# Design review: a minibinder against a Brevibacillus acyl-CoA thioesterase

A tyrosine at the end of a target strand marked this site, lying where a helix, a loop and a strand of the binder met. The target was an acyl-CoA thioesterase from Brevibacillus, and the binder was a 64-residue minibinder. All structures and outcomes here were computed, and none was confirmed by experiment.

Target sequence: MPFSPFEIRVQPEEIHDGHVNNVQYMAFLEQARQPWYHYFSRLGFRSFVARLQAEYKKEAFLGDVLLIHSSIERVGNTSFVLRQLIRNQRDELVLQAEVTFVAICARTGEKIRVPDELRQQA

Starting binder sequence: SIEQDAKDLIQYMFEWARSRGIPLSQIKVEIISSFREIDGKEKLVLQVKVTLGDGIFHIELVQQ

Predicted starting complex, target first:
């Protein structure tokens, strides 16, 4: 149940030329997915990231507080999409992303049907 | 690593876009991961697509 927004306070090492290093947003998104990976494990499956799409909206700066909201957008047979939204402390959209996962068996690596519990989150 | 190579490439594309005056709001990044058999070995392949306004750059990276 990773439903609380993931909070990041932008640090100096994340800054390039006065703004957040644009690649750093991918690291932020991954950090925000860690509770979801634990949740998937508790549901009995592992995930493979087959696709990541990110649309940049606004710059972020040193000292900004970023909230990353992650939710299940769509669920297919063996795949599902997690939508991630980054908003700053002024509730402005900084970035939006979709991450497409393939559900796989931890033991064999084979594709498996996405559990019904995850389908209910969509 | 191929993942780091993809990040470096994306960073380069952002720096290039900034030097051309392309605003951040016109930039979209897509990364597709797959496995491909090359020379009898299964290798990770990353297809990186960067949209810069109406321009599109597509680059394929193959695990060595």
């Amino acid at each position: 149940m990773p439903f609380s927004p993931f909070e990041i306070r932008v640090q100096p090492e994340e800054i390039h030329d006065g703004h957040v290093n644009n690649v750093q947003y991918m690291a932020f998104l991954e950090q925000a997915r860690q509770p979801w990976y634990h949740y998937f494990s508790r549901l009995g499956f592992r995930s493979f990231v087959a696709r990541l799409q990110a649309e940049y909206k606004k710059e972020a700066f040193l000292g900004d507080v970023l909230l990353i909201h992650s939710s299940i957008e769509r669920v297919g047979n063996t795949s599902f999409v997690l939508r991630q939204l980054i908003r700053n402390q002024r509730d402005e959209l900084v970035l939006q992303a979709e991450v497409t996962f393939v559900a796989i068996c931890a033991r064999t690596g084979e594709k498996i049907r996405v559990p019904d519990e995850l389908r209910q989150q969509a | 690593s191929i993942e780091q190579d993809a990040k470096d490439l994306i960073q380069y594309m952002f720096e290039w876009a900034r030097s051309r005056g392309i605003p951040l709001s016109q930039i979209k990044v897509e990364i597709i991961s797959s496995f491909r058999e090359i020379d009898g070995k299964e290798k990770l392949v990353l297809q990186v697509k960067v949209t810069l306004g109406d321009g599109i750059f597509h680059i394929e990276l193959v695990q060595q």

In the starting design, the binder's first strand paired with target A50, L52, A54 and Y56 through backbone hydrogen bonds. Its first helix lay across target N22, V23 and M26, and the connecting loop reached target K58 and E59. Each round mutated the binder, starting from the best design so far, and was judged against that design.

## The connecting loop and the far end of the strand

Round 1 made S25Q, and predicted engagement with the target remained about steady. Binder S25, in the loop, had only grazed target Y56 and K57. The longer glutamine lay against K57 and hydrogen-bonded to its backbone. The cost of ordering a flexible side chain may have offset that bond, and serine stayed.

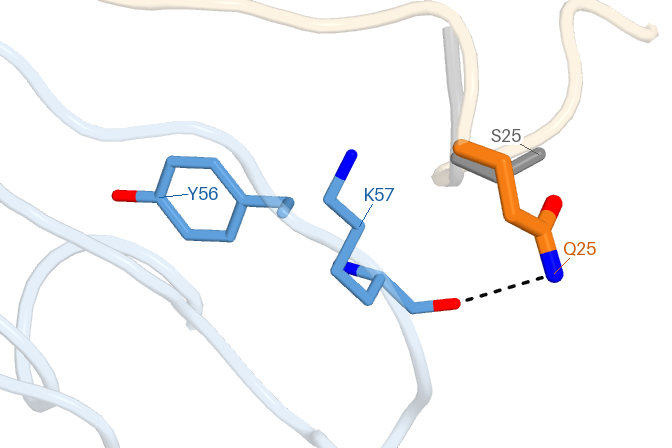
S25Q beside target Y56 and K57, with the old side chain in gray, the new one in orange and target residues in blue. These views use one predicted model apiece and draw its polar contacts as dashes; the text follows the consensus of the predictions, so the two can differ.

Round 2 tried S33V, whose predicted affinity was essentially unaltered. Valine kept the strand's backbone bond to target A50, but rested on A50 where serine had touched target F48. Binder F35 also lost its contact with F48. One contact seemed to have been traded for others, and the mutation was not kept.

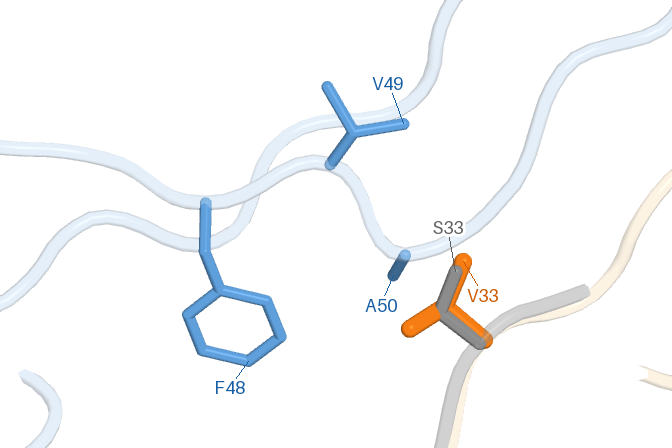
S33V with target F48, V49 and A50.

With S33T in round 3, modelled binding stayed about where it was. Threonine, which adds a methyl group while retaining a hydroxyl, touched both target F48 and A50 and preserved the backbone bond. The position appeared to accept any of these small side chains, so S33 remained.

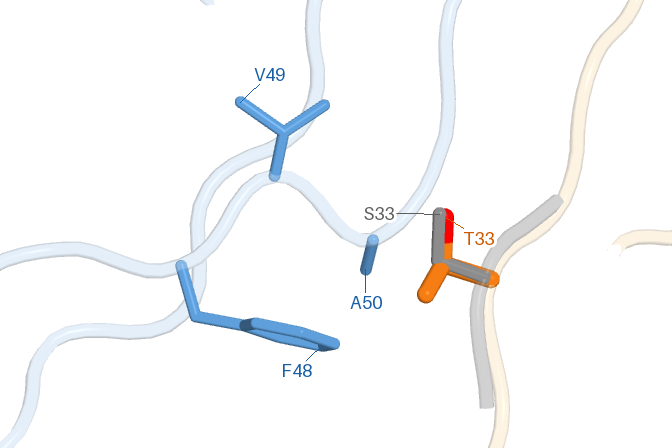
S33T with target F48, V49 and A50.

## Charged contacts and the middle of the strand

In round 4, R18T+K28R was predicted to make a poorer binder than the best design so far. On the helix, binder R18 had leaned on target H19, hydrogen-bonded to it and formed a salt bridge with target E59. The short, neutral threonine made no lasting contact. On the strand, R28 touched target Q53 and E55 just as lysine had. Losing R18 was therefore the likelier cause, although neither mutation was tested alone. Both were dropped.

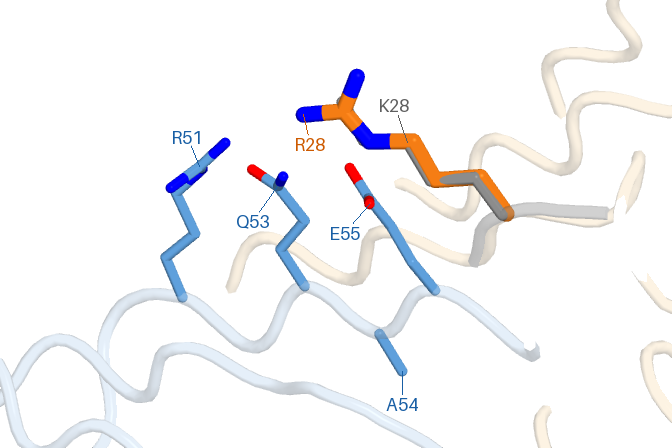
K28R with target R51, Q53, A54 and E55.

Round 5 introduced I31V+F35E, which produced far looser predicted binding. Valine, one carbon smaller than isoleucine, held the backbone bond to target L52 but no longer reached target M26. Farther along the strand, glutamate gave up the aromatic contact between binder F35 and target F48. Thinning two hydrophobic contacts at once plausibly explained the large drop, but their shares could not be separated. Neither mutation went forward.

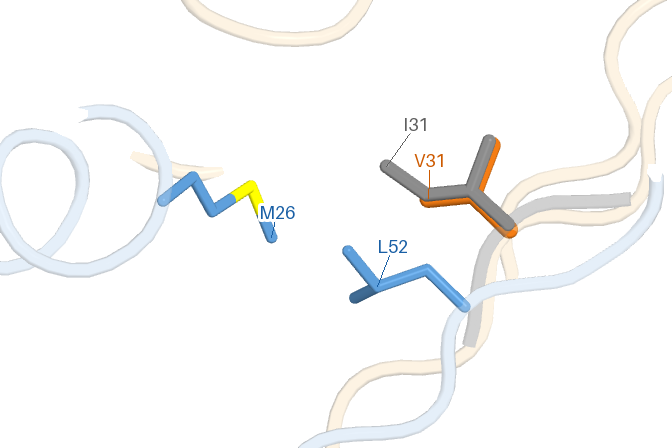
I31V with target M26 and L52.

Round 6 tested I31R alone, and computationally this variant bound less favorably than the best design so far. The backbone bond to target L52 again survived while the contact with target M26 disappeared. A long, charged side chain probably suited these nonpolar surroundings poorly, and isoleucine was retained.

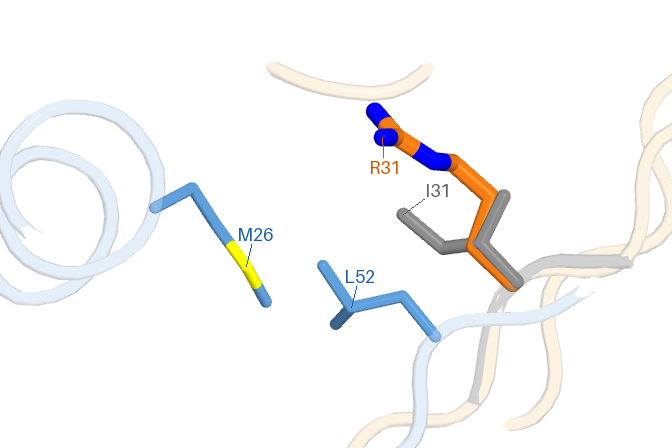
I31R with target M26 and L52.

Round 7 made E30D, and predicted engagement with the target intensified. Binder E30 had both lain against target R51 and formed a salt bridge with it, whereas the shorter aspartate kept just the bridge. Elsewhere, binder Q11 gained a hydrogen bond to the backbone of target N22, binder E15 gained one to target H16, and binder K28 left target Q53. The shorter charge pair may have let the binder settle with its helix better placed. This variant became the best design so far.

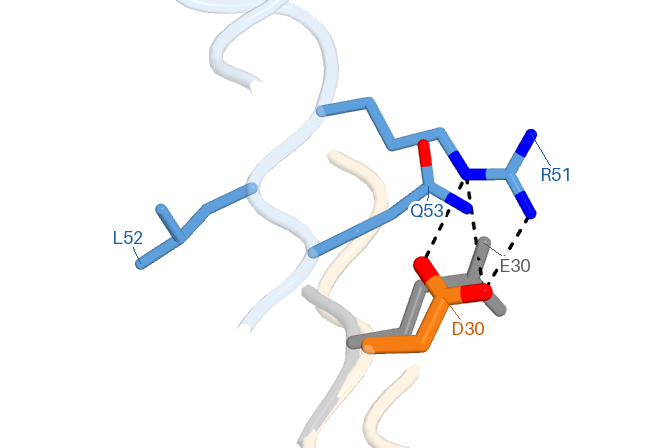
E30D with target R51, L52 and Q53.

## Around target Y56

Round 8 combined A6L+L24I, and predicted affinity improved. Binder position 6, on the helix, had no stable target contact as either alanine or leucine. In the loop, I24 touched target Y56, K58 and E59, as leucine had, while binder Q11 lost hydrogen bonds to the backbones of target N22 and V23. These contacts did not explain the gain. Better packing within the binder was one possibility, but neither mutation could be credited alone. Both were carried forward with E30D.

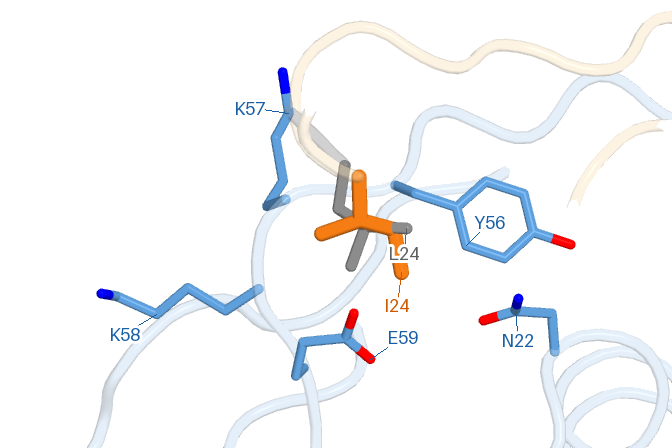
L24I with target N22, Y56, K57, K58 and E59.

With Q11R+I27V in round 9, computed binding hardly moved. Binder Q11 had only brushed target H16, N21 and V23, and arginine stayed similarly peripheral to the last two. At the start of the strand, V27 kept the backbone bond to target Y56 and also settled against that residue. The added contact brought no evident net benefit in this pairing, and both mutations were set aside.

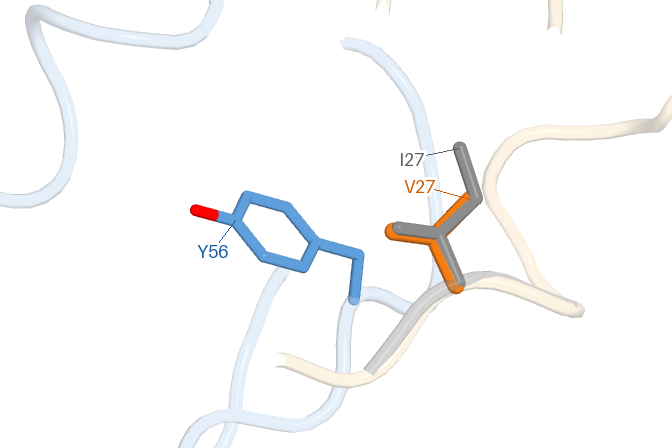
I27V with target Y56.

In round 10, F14R+I32V was predicted to leave a far poorer binder. The ring of binder F14 had extended from the helix onto target N22 and Y56. Arginine kept only the N22 contact, and the salt bridge between binder R18 and target E59 was lost too. On the strand, V32 still touched target R51. Replacing an aromatic ring with a positive charge one helical turn from R18 was the more plausible cause, though it was not isolated. The pair was discarded.

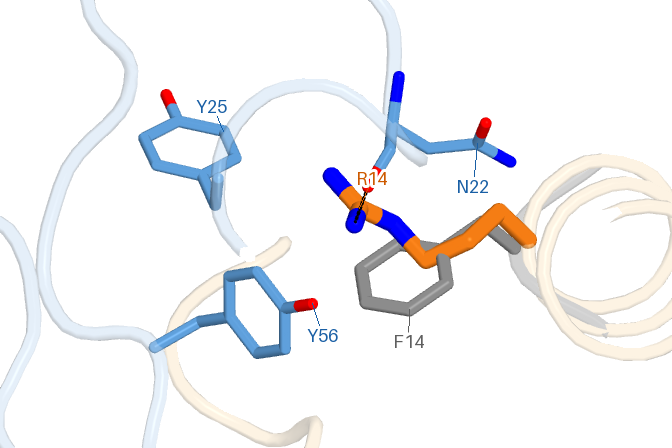
F14R with target N22, Y25 and Y56.

## The loop surface and the strand backbone

Round 11 placed S25D in the binder and produced roughly equivalent predicted binding. Serine by now rested against target K57, and aspartate did the same. No salt bridge appeared despite the neighboring positive charge, perhaps because the lysine's flexible tip stayed in solvent. As in round 1, serine was kept.

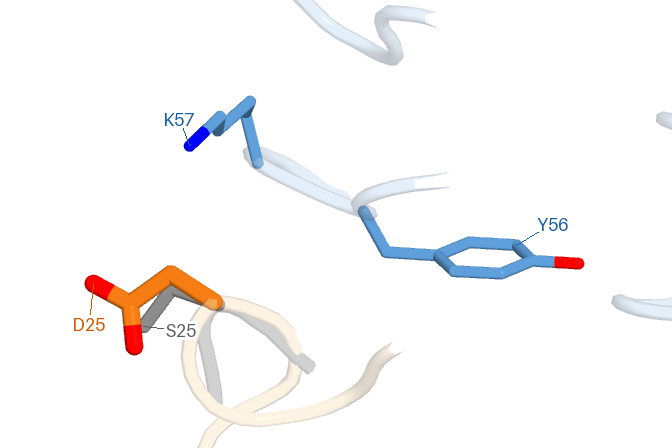
S25D with target Y56 and K57.

Round 12 tested I32P, and in the computation this variant bound less well than the best design so far. Isoleucine had lain against target R51, whereas proline only skimmed it and target A50. Binder S33 gained a hydrogen bond to the A50 backbone but lost its packing against target F48 and A50. Proline lacks an amide hydrogen and restricts the backbone, so it probably distorted the strand. It was not adopted.

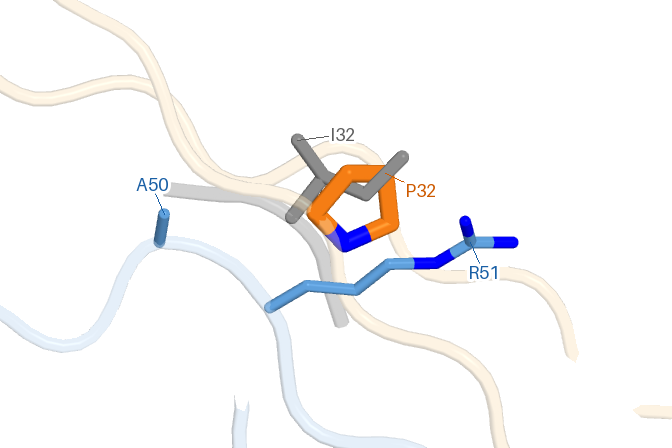
I32P with target A50 and R51.

Round 13 made I24V, and engagement with the target was expected to remain much the same. Valine reached target Y56, K58 and E59 just as isoleucine did. The smaller branched side chain seemed sufficient for this loop contact but offered no advantage, so I24 stayed.

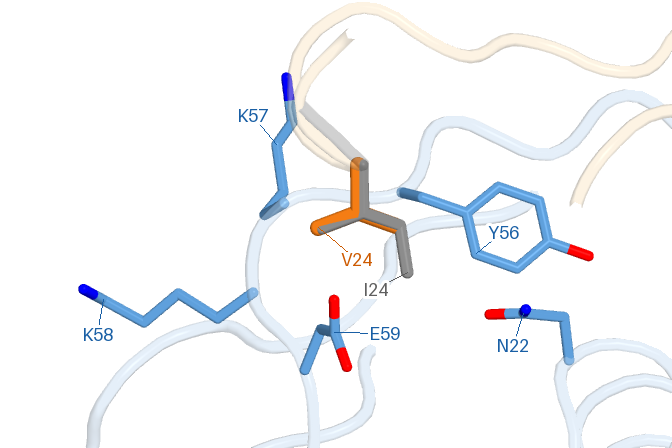
I24V with target N22, Y56, K57, K58 and E59.

For Q26E in round 14, predicted affinity was effectively unchanged. Neither glutamine nor glutamate at this loop position made a persistent contact with the target, so the new charge presumably had little to attract or repel. The binder kept Q26.

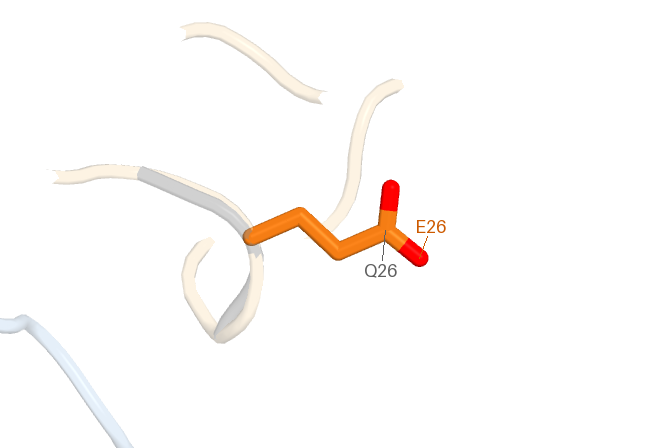
Q26E in the binder, with no target residue close enough to be drawn.

## The helix face and the patch around target V23 and M26

With Q11V in round 15, modelled binding stayed about level. Valine exchanged glutamine's glancing contacts with target H16, N21 and V23 for closer packing on V23. A small nonpolar contact was apparently worth about as much as the loose contacts it replaced, and Q11 remained.

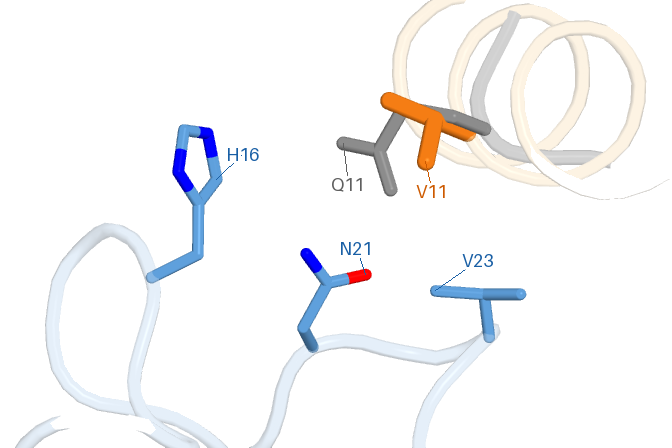
Q11V with target H16, N21 and V23.

In round 16, E15D+I31S was predicted to make a much poorer binder than the best design so far. On the helix, either acid at position 15 only grazed target H16. On the strand, both isoleucine and serine held the backbone bond to target L52, and I31 had already ceased to pack steadily on target M26. The contacts thus did not account for the large loss. A small polar residue may have left nonpolar space unfilled, consistent with the other replacements of I31, but E15D could have contributed. Neither was kept.

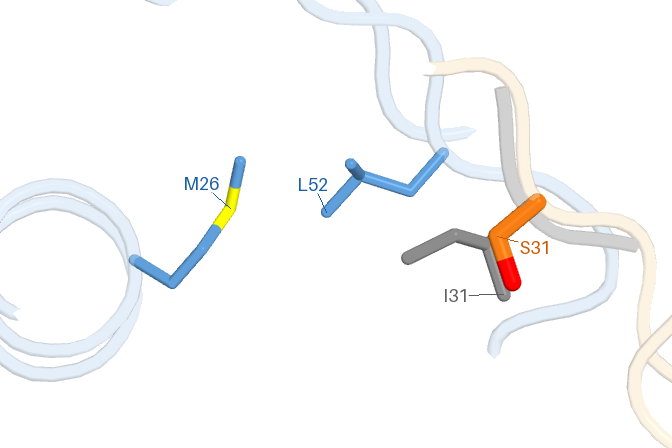
I31S with target M26 and L52.

Round 17 put I10L in the binder helix and produced tighter predicted binding. Leucine itself touched target V23 more lightly than isoleucine had. However, binder F14 now reached V23, and binder Q11 regained a hydrogen bond to target N21. Moving the side-chain branch away from the backbone generally suits a helix, and here it may have helped the neighbors seat themselves. The mutation was kept.

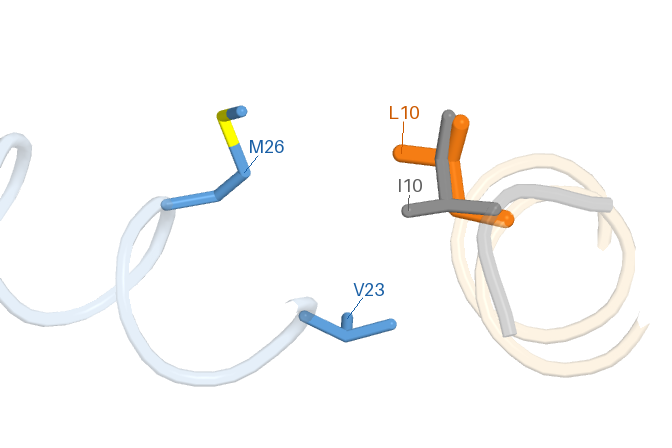
I10L with target V23 and M26.

## The whole interface

The best design overall carried A6L+I10L+L24I+E30D. It ranked far above the start, and its interface was predicted with confidence.

Final binder sequence: SIEQDLKDLLQYMFEWARSRGIPISQIKVDIISSFREIDGKEKLVLQVKVTLGDGIFHIELVQQ

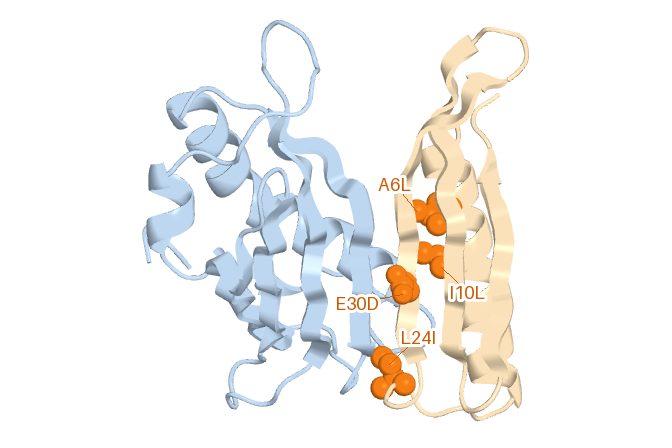
The final complex, with the target in pale blue, the binder in pale orange and the side chains that differ from the start as orange spheres.

The predictions favored a regular binder strand whose positions 27, 29, 31 and 33 paired with the backbone of target Y56, A54, L52 and A50. Along it, they preferred aspartate to glutamate at 30, opposite target R51, and isoleucine at 31. The best design also kept nonpolar side chains at 29 against target M26 and at 32 against target R51, with an aromatic ring at 35 against target F48.

On the helix, the predictions favored leucine at 10. They also pointed to an aromatic residue at 14 for target Y56 and an arginine at 18 for target H19 and E59, although that evidence, like the case for binder F35, came from paired mutations. A branched nonpolar residue suited loop position 24, where isoleucine was favored jointly with leucine at 6. Binder positions 11, 25, 26 and 33 tolerated the substitutions tried, and extra contacts there brought no clear gain.

The predictions argued against proline at binder position 32, against charged or small polar residues at 31, and probably against charges in place of F14 or F35 or a short side chain in place of R18. What they favored was a modest change of length or branching that preserved the chemistry of each contact.